# Editing a minibinder against toxin HigB-2

Our target is toxin HigB-2 from Pirellulaceae.

Target sequence: MDGDELLYFVYLDEFQDDWKSIYSDDSDELSLWALEMLIMSDPEGPPIVAGTGGLRKVRFAIAESDQGKSGGVRVCYAYFAEYHIILMMMAYPKNRKDNLSANDKAGIKKYLAITEKWLEQKSRRKPRG

Starting binder: MKSLKELAEELIKEAIEEIEKHPEDKGTIAAEYLAKIAEVIKKKKGYNFTVYEVYRVVKEASGGKLIEELTVKDAIKAADVLVEKAE

Backbone model:
């Protein structure tokens, strides 16, 4: 069942706000498309951030920005492989501190556990099949 | 007048130059330039590739490589397939 799976990208409001603040005008759609391609190519490539229960962080260059191609962007997502879902959670420029506090990590872990439980319930409710 | 194939190859050349400057960003740069190729095809032919369609073409053209592992030859082959699909 490998290789041909369609991944469903789900975007949290925080991610959408972050993306709009980093990319503006015509470049945000093209850049998002490129980001999706990168993640789809290897959704399990970035290691899980310890203490988060599933958060992954990928490096993405700032294309089309006034700042040029230096710096880049960090994108945080979770991959629910059993459900073919990529949850896009946040984005920030690399010049920002990228260490999550223990409280942040605990909150993310709780959120991802709740999300996975919700997904498991939805999949069990499908009549058939 | 430049063909879609020539335009795609110019974009691949630009990607190579950018990767030489920032080798640690090879995967991101490759994905960015694949998106640019798809955009050029959209503007010239009106064909709207989904990210999934491009991913499938790239995976088949490279024999299953990750985007960061693509060779120049793989990228040209993928671009040729995308151009052919749009024509």
């Amino acid at each position: 069942m490998d290789g041909d799976e369609l991944l469903y990208f789900v975007y949290l409001d925080e991610f959408q706000d972050d993306w709009k603040s980093i990319y503006s005008d015509d470049s945000d759609e093209l850049s998002l498309w490129a980001l999706e391609m990168l993640i789809m190519s290897d959704p399990e490539g970035p290691p899980i951030v310890a203490g988060t229960g599933g958060l992954r962080k990928v490096r993405f260059a700032i294309a089309e920005s006034d700042q040029g191609k230096s710096g880049g962007v960090r994108v945080c997502y979770a991959y629910f492989a059993e459900y073919h879902i990529i949850l896009m959670m946040m984005a920030y420029p690399k010049n920002r501190k990228d260490n999550l506090s223990a409280n942040d990590k605990a909150g993310i872990k709780k959120y991802l556990a709740i999300t996975e439980k919700w997904l498991e319930q939805k999949s069990r409710r499908k009549p058939r099949g | 007048m430049k063909s879609l194939k020539e335009l795609a190859e110019e974009l691949i050349k630009e990607a190579i130059e950018e990767i030489e400057k920032h080798p640690e960003d090879k995967g991101t740069i490759a994905a960015e330039y694949l998106a640019k190729i798809a955009e050029v095809i959209k503007k010239k032919k009106g064909y709207n590739f989904t990210v999934y369609e491009v991913y499938r073409v790239v995976k088949e053209a490279s024999g299953g490589k990750l985007i960061e592992e693509l060779t120049v030859k793989d990228a040209i082959k993928a671009a040729d397939v995308l151009v052919e699909k749009a024509e």

Nothing here has been tested at the bench; every structure and every effect on binding is a model's prediction.

## 1. p.Leu66Tyr

With p.Leu66Tyr, predicted binding weakens. Leucine at this binder loop position rests against target Asp42. Tyrosine keeps that contact and adds target Ser41, but a bulky, uncharged ring may be a poor partner for this polar, acidic spot. The starting design remains the baseline.

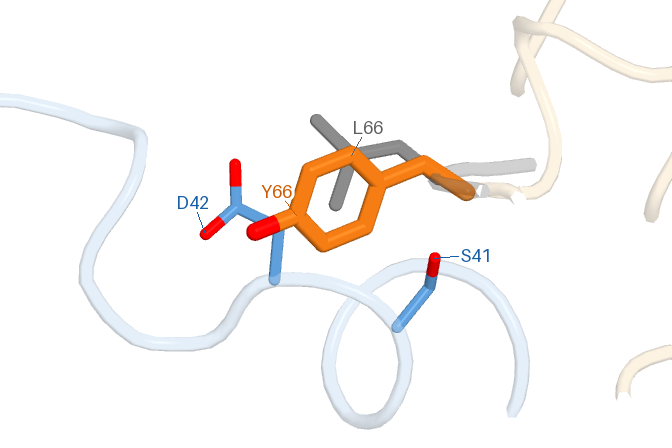
Here is p.Leu66Tyr beside target Ser41 and Asp42, with the old side chain gray, the new one orange and target residues blue. Here and below, any dashes link polar atoms that lie close in one sampled model; the discussion ignores those that don't recur across predictions.

## 2. p.Tyr33Val + p.Thr50Arg

The effect of p.Tyr33Val + p.Thr50Arg on predicted binding is neutral. Binder position 33, in helix 2, has no steady target contact with either side chain, and loop position 50 only grazes target Trp33 before and after. Both seem peripheral, and we keep the baseline.

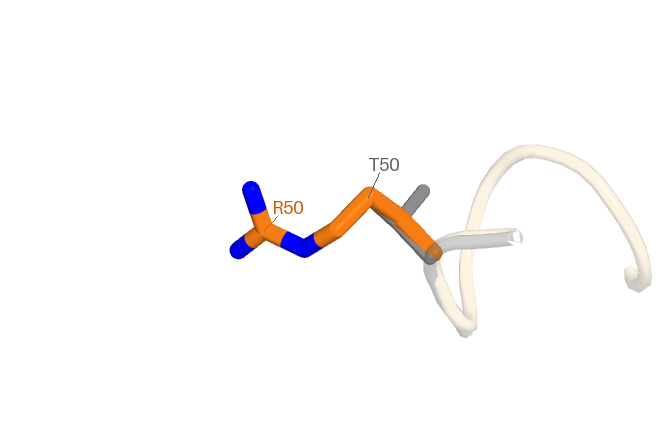
This is p.Thr50Arg, with no target residue near enough to draw.

## 3. p.Tyr55Thr

The predicted binding call for p.Tyr55Thr is essentially no change. In binder helix 3, tyrosine lies against target Met37, Met40 and Ser41; the smaller threonine reaches only Met40. Meanwhile binder Leu34 picks up target Met37, which may compensate. The baseline stands.

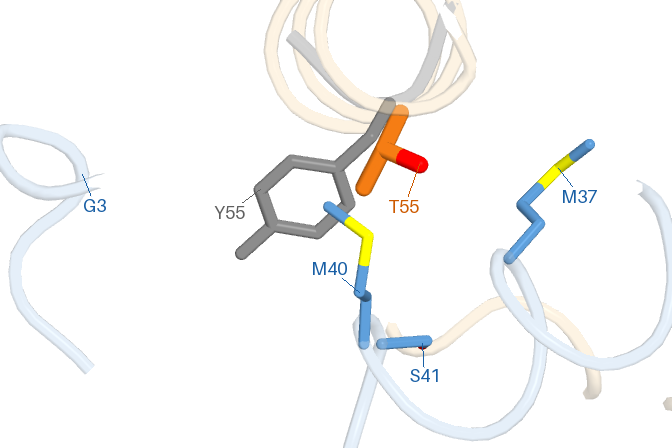
We see p.Tyr55Thr with target Gly3, Met37, Met40 and Ser41.

## 4. p.Glu39Asp + p.Leu66Lys

Here is the call for p.Glu39Asp + p.Leu66Lys: predicted binding is up. In the binder loop, Lys66 keeps leucine's contact with target Asp42 and adds a salt bridge to it. In helix 2, Asp39 settles against target Leu30, which glutamate only brushed. Elsewhere, binder Ala31 gains target Leu38, while binder Lys36 loses its salt bridge to target Glu64.

The new charge pair is an appealing explanation, but we cannot divide the credit between the edits. Both enter the new baseline.

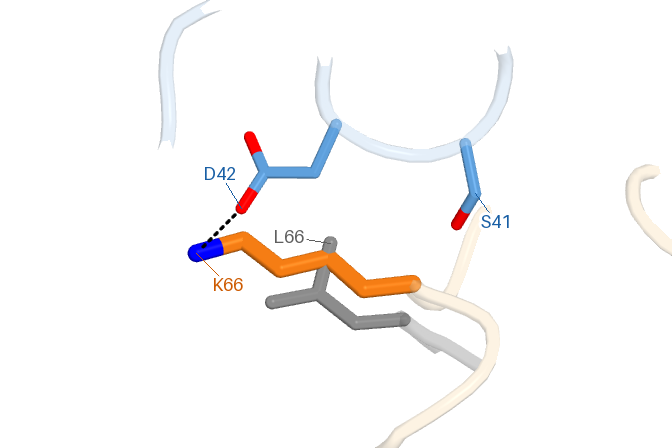
This view shows p.Leu66Lys with target Ser41 and Asp42.

## 5. p.Glu32Tyr

With p.Glu32Tyr, predicted binding improves. Glutamate in binder helix 2 touches target Ala63. Tyrosine instead spreads across target Leu30, Ser31, Ala34, Ile62 and Glu64, hydrogen bonding to the last. Binder Lys36 regains its bridge to Glu64, although binder Ala31 lets go of target Leu38.

The ring probably helps by covering nonpolar surface while removing a negative charge near an acidic target loop. This mutant becomes the baseline.

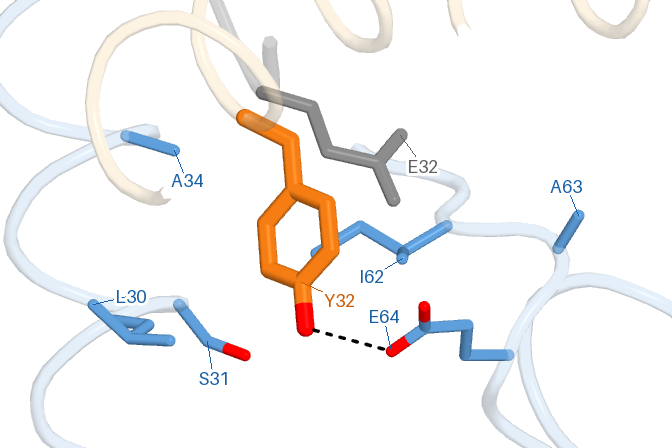
Here p.Glu32Tyr appears with target Leu30, Ser31, Ala34, Ile62, Ala63 and Glu64.

## 6. p.Glu24Ala + p.Ala35Ile

The effect of p.Glu24Ala + p.Ala35Ile on predicted binding is neutral. Binder loop position 24 hardly reaches target Arg59 either way. In helix 2, Ile35 extends alanine's contact with target Trp33 to Leu30, Ala34 and Met37. However, binder Ala38 and Val54 both lose that tryptophan, so the extra bulk may simply redistribute the packing. Neither edit is kept.

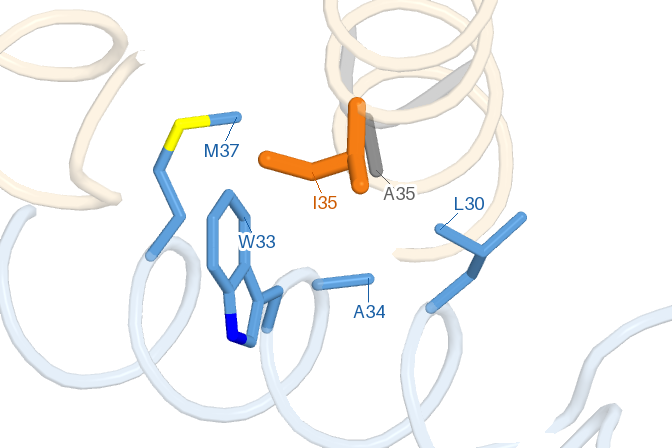
We see p.Ala35Ile with target Leu30, Trp33, Ala34 and Met37.

## 7. p.Ala35Gly

The predicted binding call for p.Ala35Gly is no real change. Without alanine's methyl group against target Trp33, this helix position only skims Trp33 and Leu30. Binder Ala38 and Asp39 also lose their respective contacts with those target residues. Position 35 appears tolerant of both larger and smaller residues, and the baseline keeps alanine.

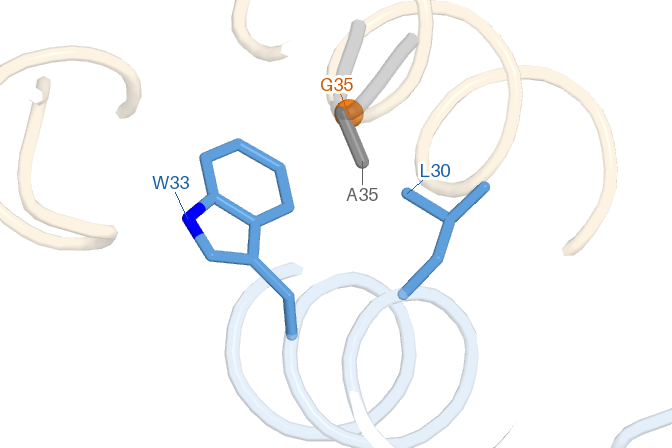
This is p.Ala35Gly next to target Leu30 and Trp33.

## 8. p.Gly27Ser + p.Lys66Pro

Here is the call for p.Gly27Ser + p.Lys66Pro: predicted binding is down. Position 27, in binder helix 2, makes only glancing contact with target Leu38 in both forms. Pro66 gives up lysine's packing and salt bridge with target Asp42 and merely brushes Ser41. Losing that pair, or constraining the loop, could explain the drop, though the serine may contribute. We stay with the baseline.

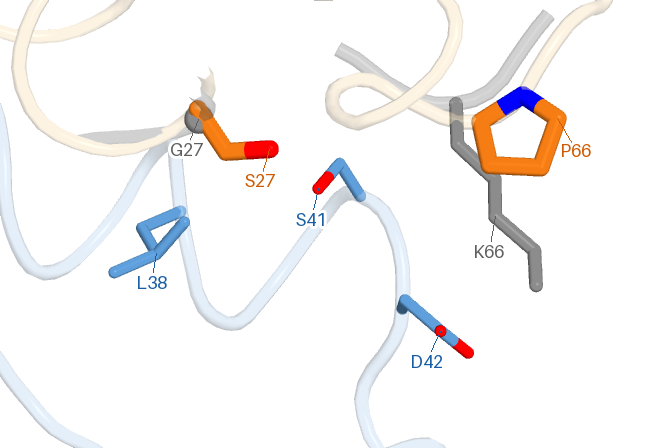
Here are p.Lys66Pro and p.Gly27Ser with target Leu38, Ser41 and Asp42.

## 9. p.Ile67Lys

With p.Ile67Lys, predicted binding weakens sharply. This binder loop isoleucine nestles against target Met37 and Ser41, and its backbone hydrogen bonds to Ser41. Lysine loses all of that and touches only target Leu38. Binder Tyr55 also loses target Met37, and the bridge from binder Lys66 to target Asp42 breaks. A charge on this largely nonpolar patch seems to unsettle the neighborhood, so isoleucine stays.

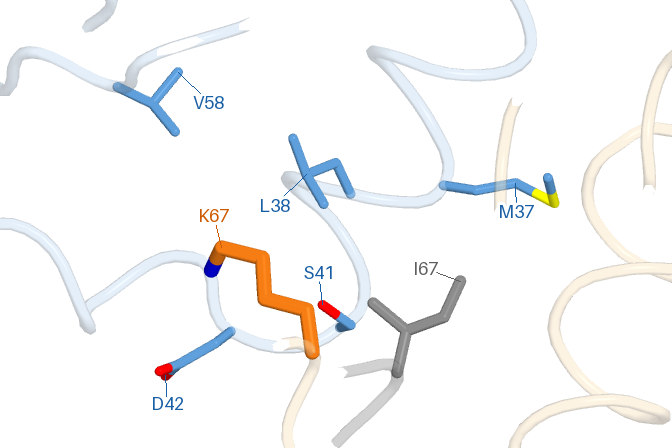
We see p.Ile67Lys with target Met37, Leu38, Ser41, Asp42 and Val58.

## 10. p.Tyr52Val

The effect of p.Tyr52Val on predicted binding is neutral. In binder helix 3, valine preserves tyrosine's contact with target Leu6 and adds Met40. A smaller hydrophobic group apparently serves about as well as the ring. The baseline is unchanged.

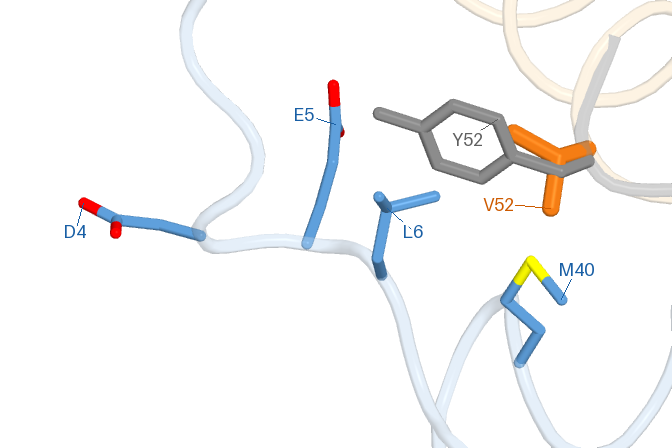
This view shows p.Tyr52Val with target Asp4, Glu5, Leu6 and Met40.

## 11. p.Tyr32Arg + p.Tyr52Trp

The predicted binding call for p.Tyr32Arg + p.Tyr52Trp is a loss. Binder Arg32 hydrogen bonds to target Ser31 and touches Ala34 and Phe60, but abandons tyrosine's contacts with Leu30, Ile62 and Glu64. Binder Trp52 keeps target Leu6 and adds Met40, just as valine did. That makes the missing ring at 32 the likelier cause, though the edits are not separated. Neither goes forward.

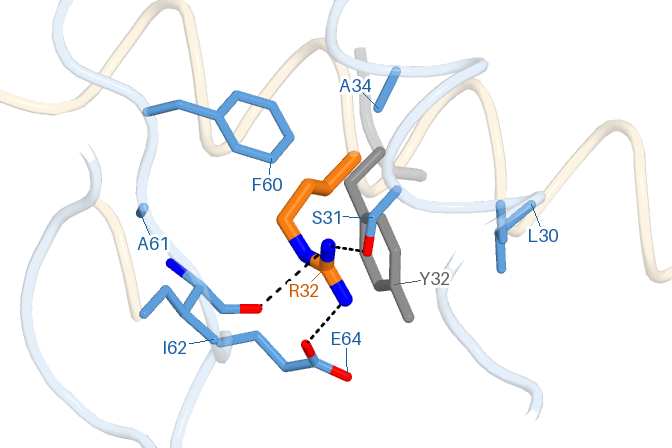
Here is p.Tyr32Arg with target Leu30, Ser31, Ala34, Phe60, Ala61, Ile62 and Glu64.

## 12. p.Leu34Tyr

Here is the call for p.Leu34Tyr: predicted binding is far down. Leucine in binder helix 2 only lightly touches target Trp33 and Met37. With tyrosine, the complex has no reliable predicted arrangement, so we cannot read off new contacts. The larger ring might crowd the interface or disturb the binder's own fold. The baseline keeps leucine.

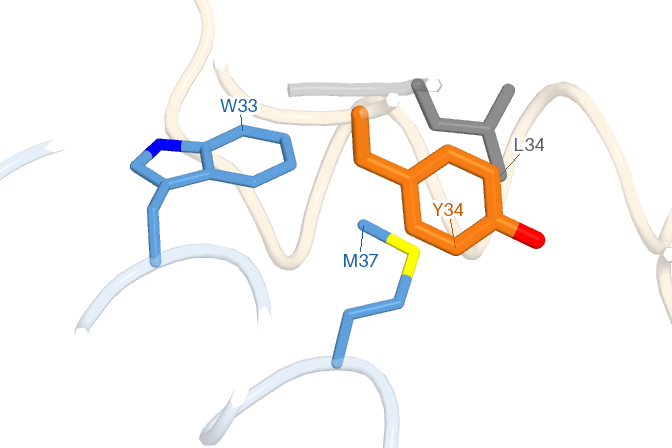
The p.Leu34Tyr mutant is laid onto the earlier design's pose, beside target Trp33 and Met37.

## 13. p.Glu53Asp

With p.Glu53Asp, predicted binding improves. Neither acid at this binder helix 3 position contacts the target steadily. The differences lie elsewhere: binder Asp25 gains target Ala61, and binder Thr28 trades packing against Ala61 for target Leu38, moving its hydrogen bond from the backbone of target Arg59 to that of Ala61. Binder Tyr32 loses target Ala34.

Any benefit seems indirect, and the contacts do not tell us how it arises. This is our new baseline.

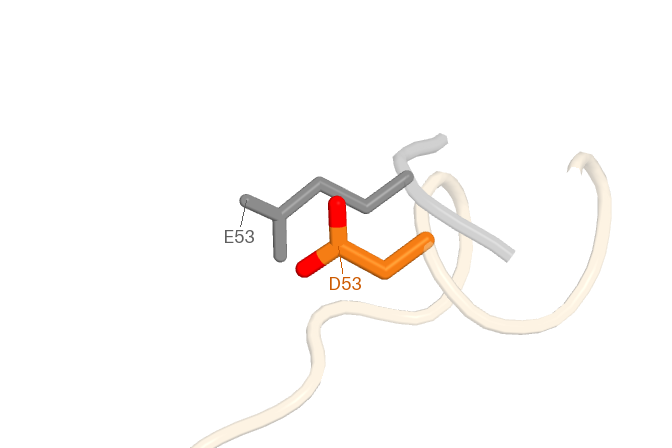
This is p.Glu53Asp, with no target residue within drawing range.

## 14. p.Val51Lys

The effect of p.Val51Lys on predicted binding is neutral. Valine in binder helix 3 leans on target Trp33. Lysine keeps that contact, meets target Glu36 in a salt bridge and hydrogen bonds to target Tyr11. The cost of pulling charged groups away from water may offset these additions. We retain valine.

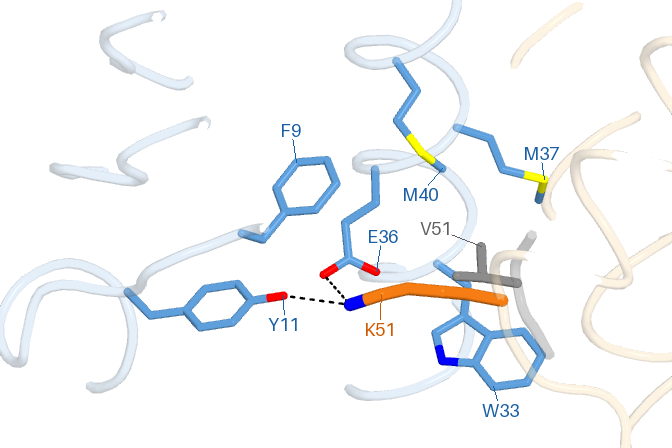
We see p.Val51Lys with target Phe9, Tyr11, Trp33, Glu36, Met37 and Met40.

## 15. p.Val51Asn + p.Ile67Met

The predicted binding call for p.Val51Asn + p.Ile67Met is a loss. Binder Asn51 keeps target Trp33 and adds a hydrogen bond to Glu36. Binder Met67 retains target Met37, Leu38 and the backbone hydrogen bond to Ser41, but no longer packs against that serine.

Further away, binder Asp25 and Thr28 lose target Ala61, and Thr28 loses Leu38. Binder Tyr32, Lys36 and Tyr55 gain contacts with target Ala34, Glu64 and Met40, respectively. Flexible methionine may fit less snugly than branched isoleucine, but either edit could be responsible. The baseline stands.

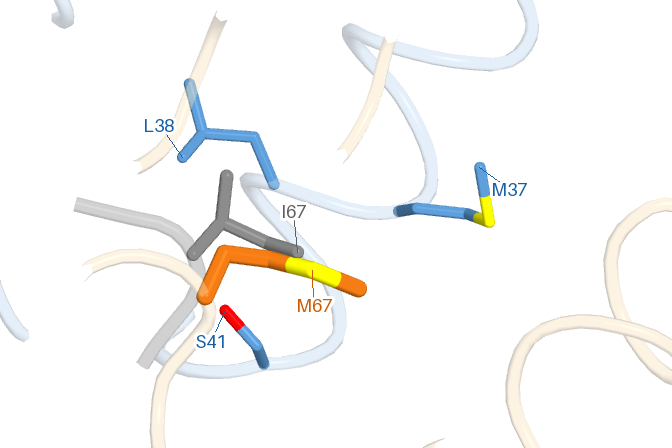
Here is p.Ile67Met with target Met37, Leu38 and Ser41.

## 16. p.Tyr32Lys

Here is the call for p.Tyr32Lys: predicted binding is down steeply. The binder's tyrosine covers target Leu30, Ser31 and Ile62, whereas lysine reaches only Ala63. Binder Thr28 also loses target Leu38 and its hydrogen bond to Ala61. Taken with glutamate and arginine, this suggests that a flexible charged chain of either sign is a poor substitute for the ring. Tyrosine stays.

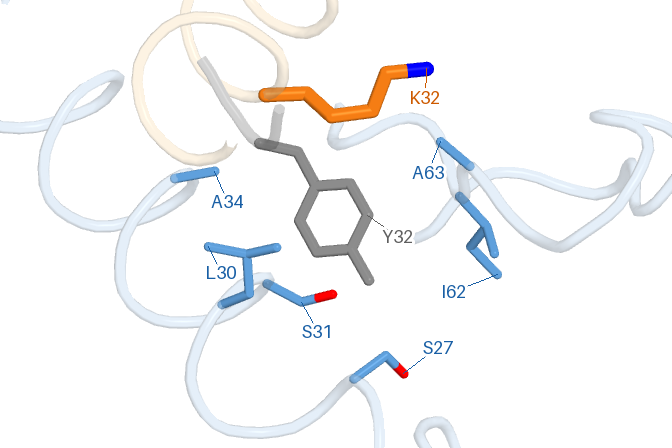
This view shows p.Tyr32Lys with target Ser27, Leu30, Ser31, Ala34, Ile62 and Ala63.

## 17. p.Tyr55Met

With p.Tyr55Met, predicted binding weakens. Methionine in binder helix 3 touches the same target residues as tyrosine: Met37, Met40 and Ser41. Since threonine was tolerated with less contact, local packing does not explain this result.

Elsewhere, binder Asp25 loses target Ala61, and binder Thr28 exchanges target Leu38 and its Ala61 hydrogen bond for packing against Ala61. Binder Ala31 and Tyr32 gain target Met37 and Ala34, respectively. That shift may matter, and we keep the baseline.

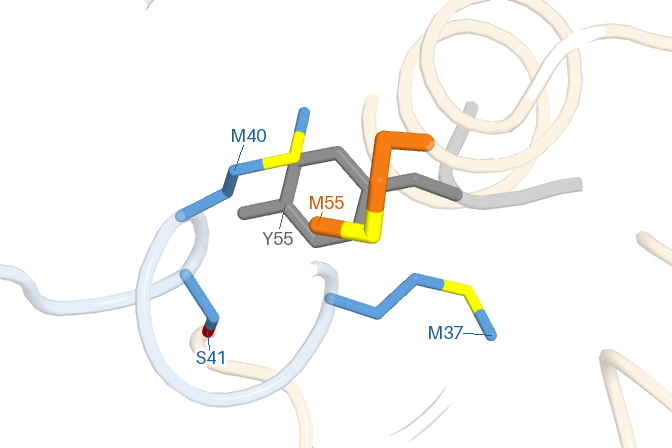
We see p.Tyr55Met with target Met37, Met40 and Ser41.

## What the predictions favor

Our best design is mutant 13, carrying p.Glu32Tyr + p.Glu39Asp + p.Glu53Asp + p.Leu66Lys. It is predicted to bind far better than the start, with a confidently modelled interface.

Final binder: MKSLKELAEELIKEAIEEIEKHPEDKGTIAAYYLAKIADVIKKKKGYNFTVYDVYRVVKEASGGKKIEELTVKDAIKAADVLVEKAE

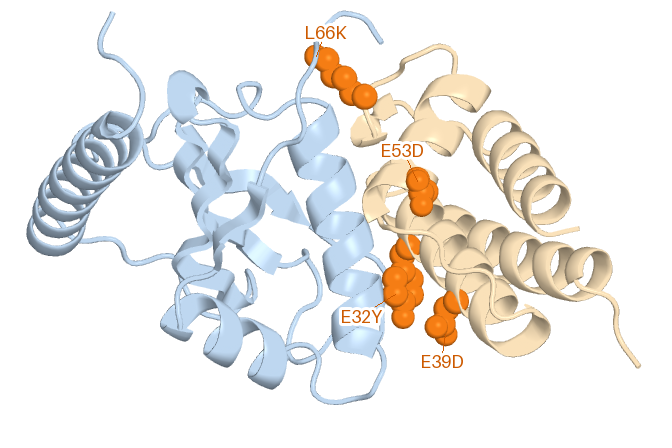
The whole final complex shows the target in pale blue, the binder in pale orange and the changed side chains as orange spheres.

The predictions favor covering the target's helical face from Leu30 to Ser41 while engaging the stretch from Arg59 to Ile62. On the binder, that means an aromatic ring at 32, against target Leu30 and Ile62, and a hydrophobic residue at 67, preferably isoleucine, against target Met37 and Leu38. Binder Asp25 pairs with target Arg59, and binder Thr28 hydrogen bonds to the target backbone, though neither was edited.

Lysine at binder position 66 appears to suit target Asp42, but its predicted gain is shared with Asp39. Aspartate at 53 is favored for unclear reasons. Binder positions 35, 51 and 52 each tolerate some variation, and extra contacts there bring no predicted gain. Position 55 accepts tyrosine or threonine.

In the binder, the predictions argue against charged residues at 32, lysine at 67, tyrosine at 34 or 66, and methionine at 55.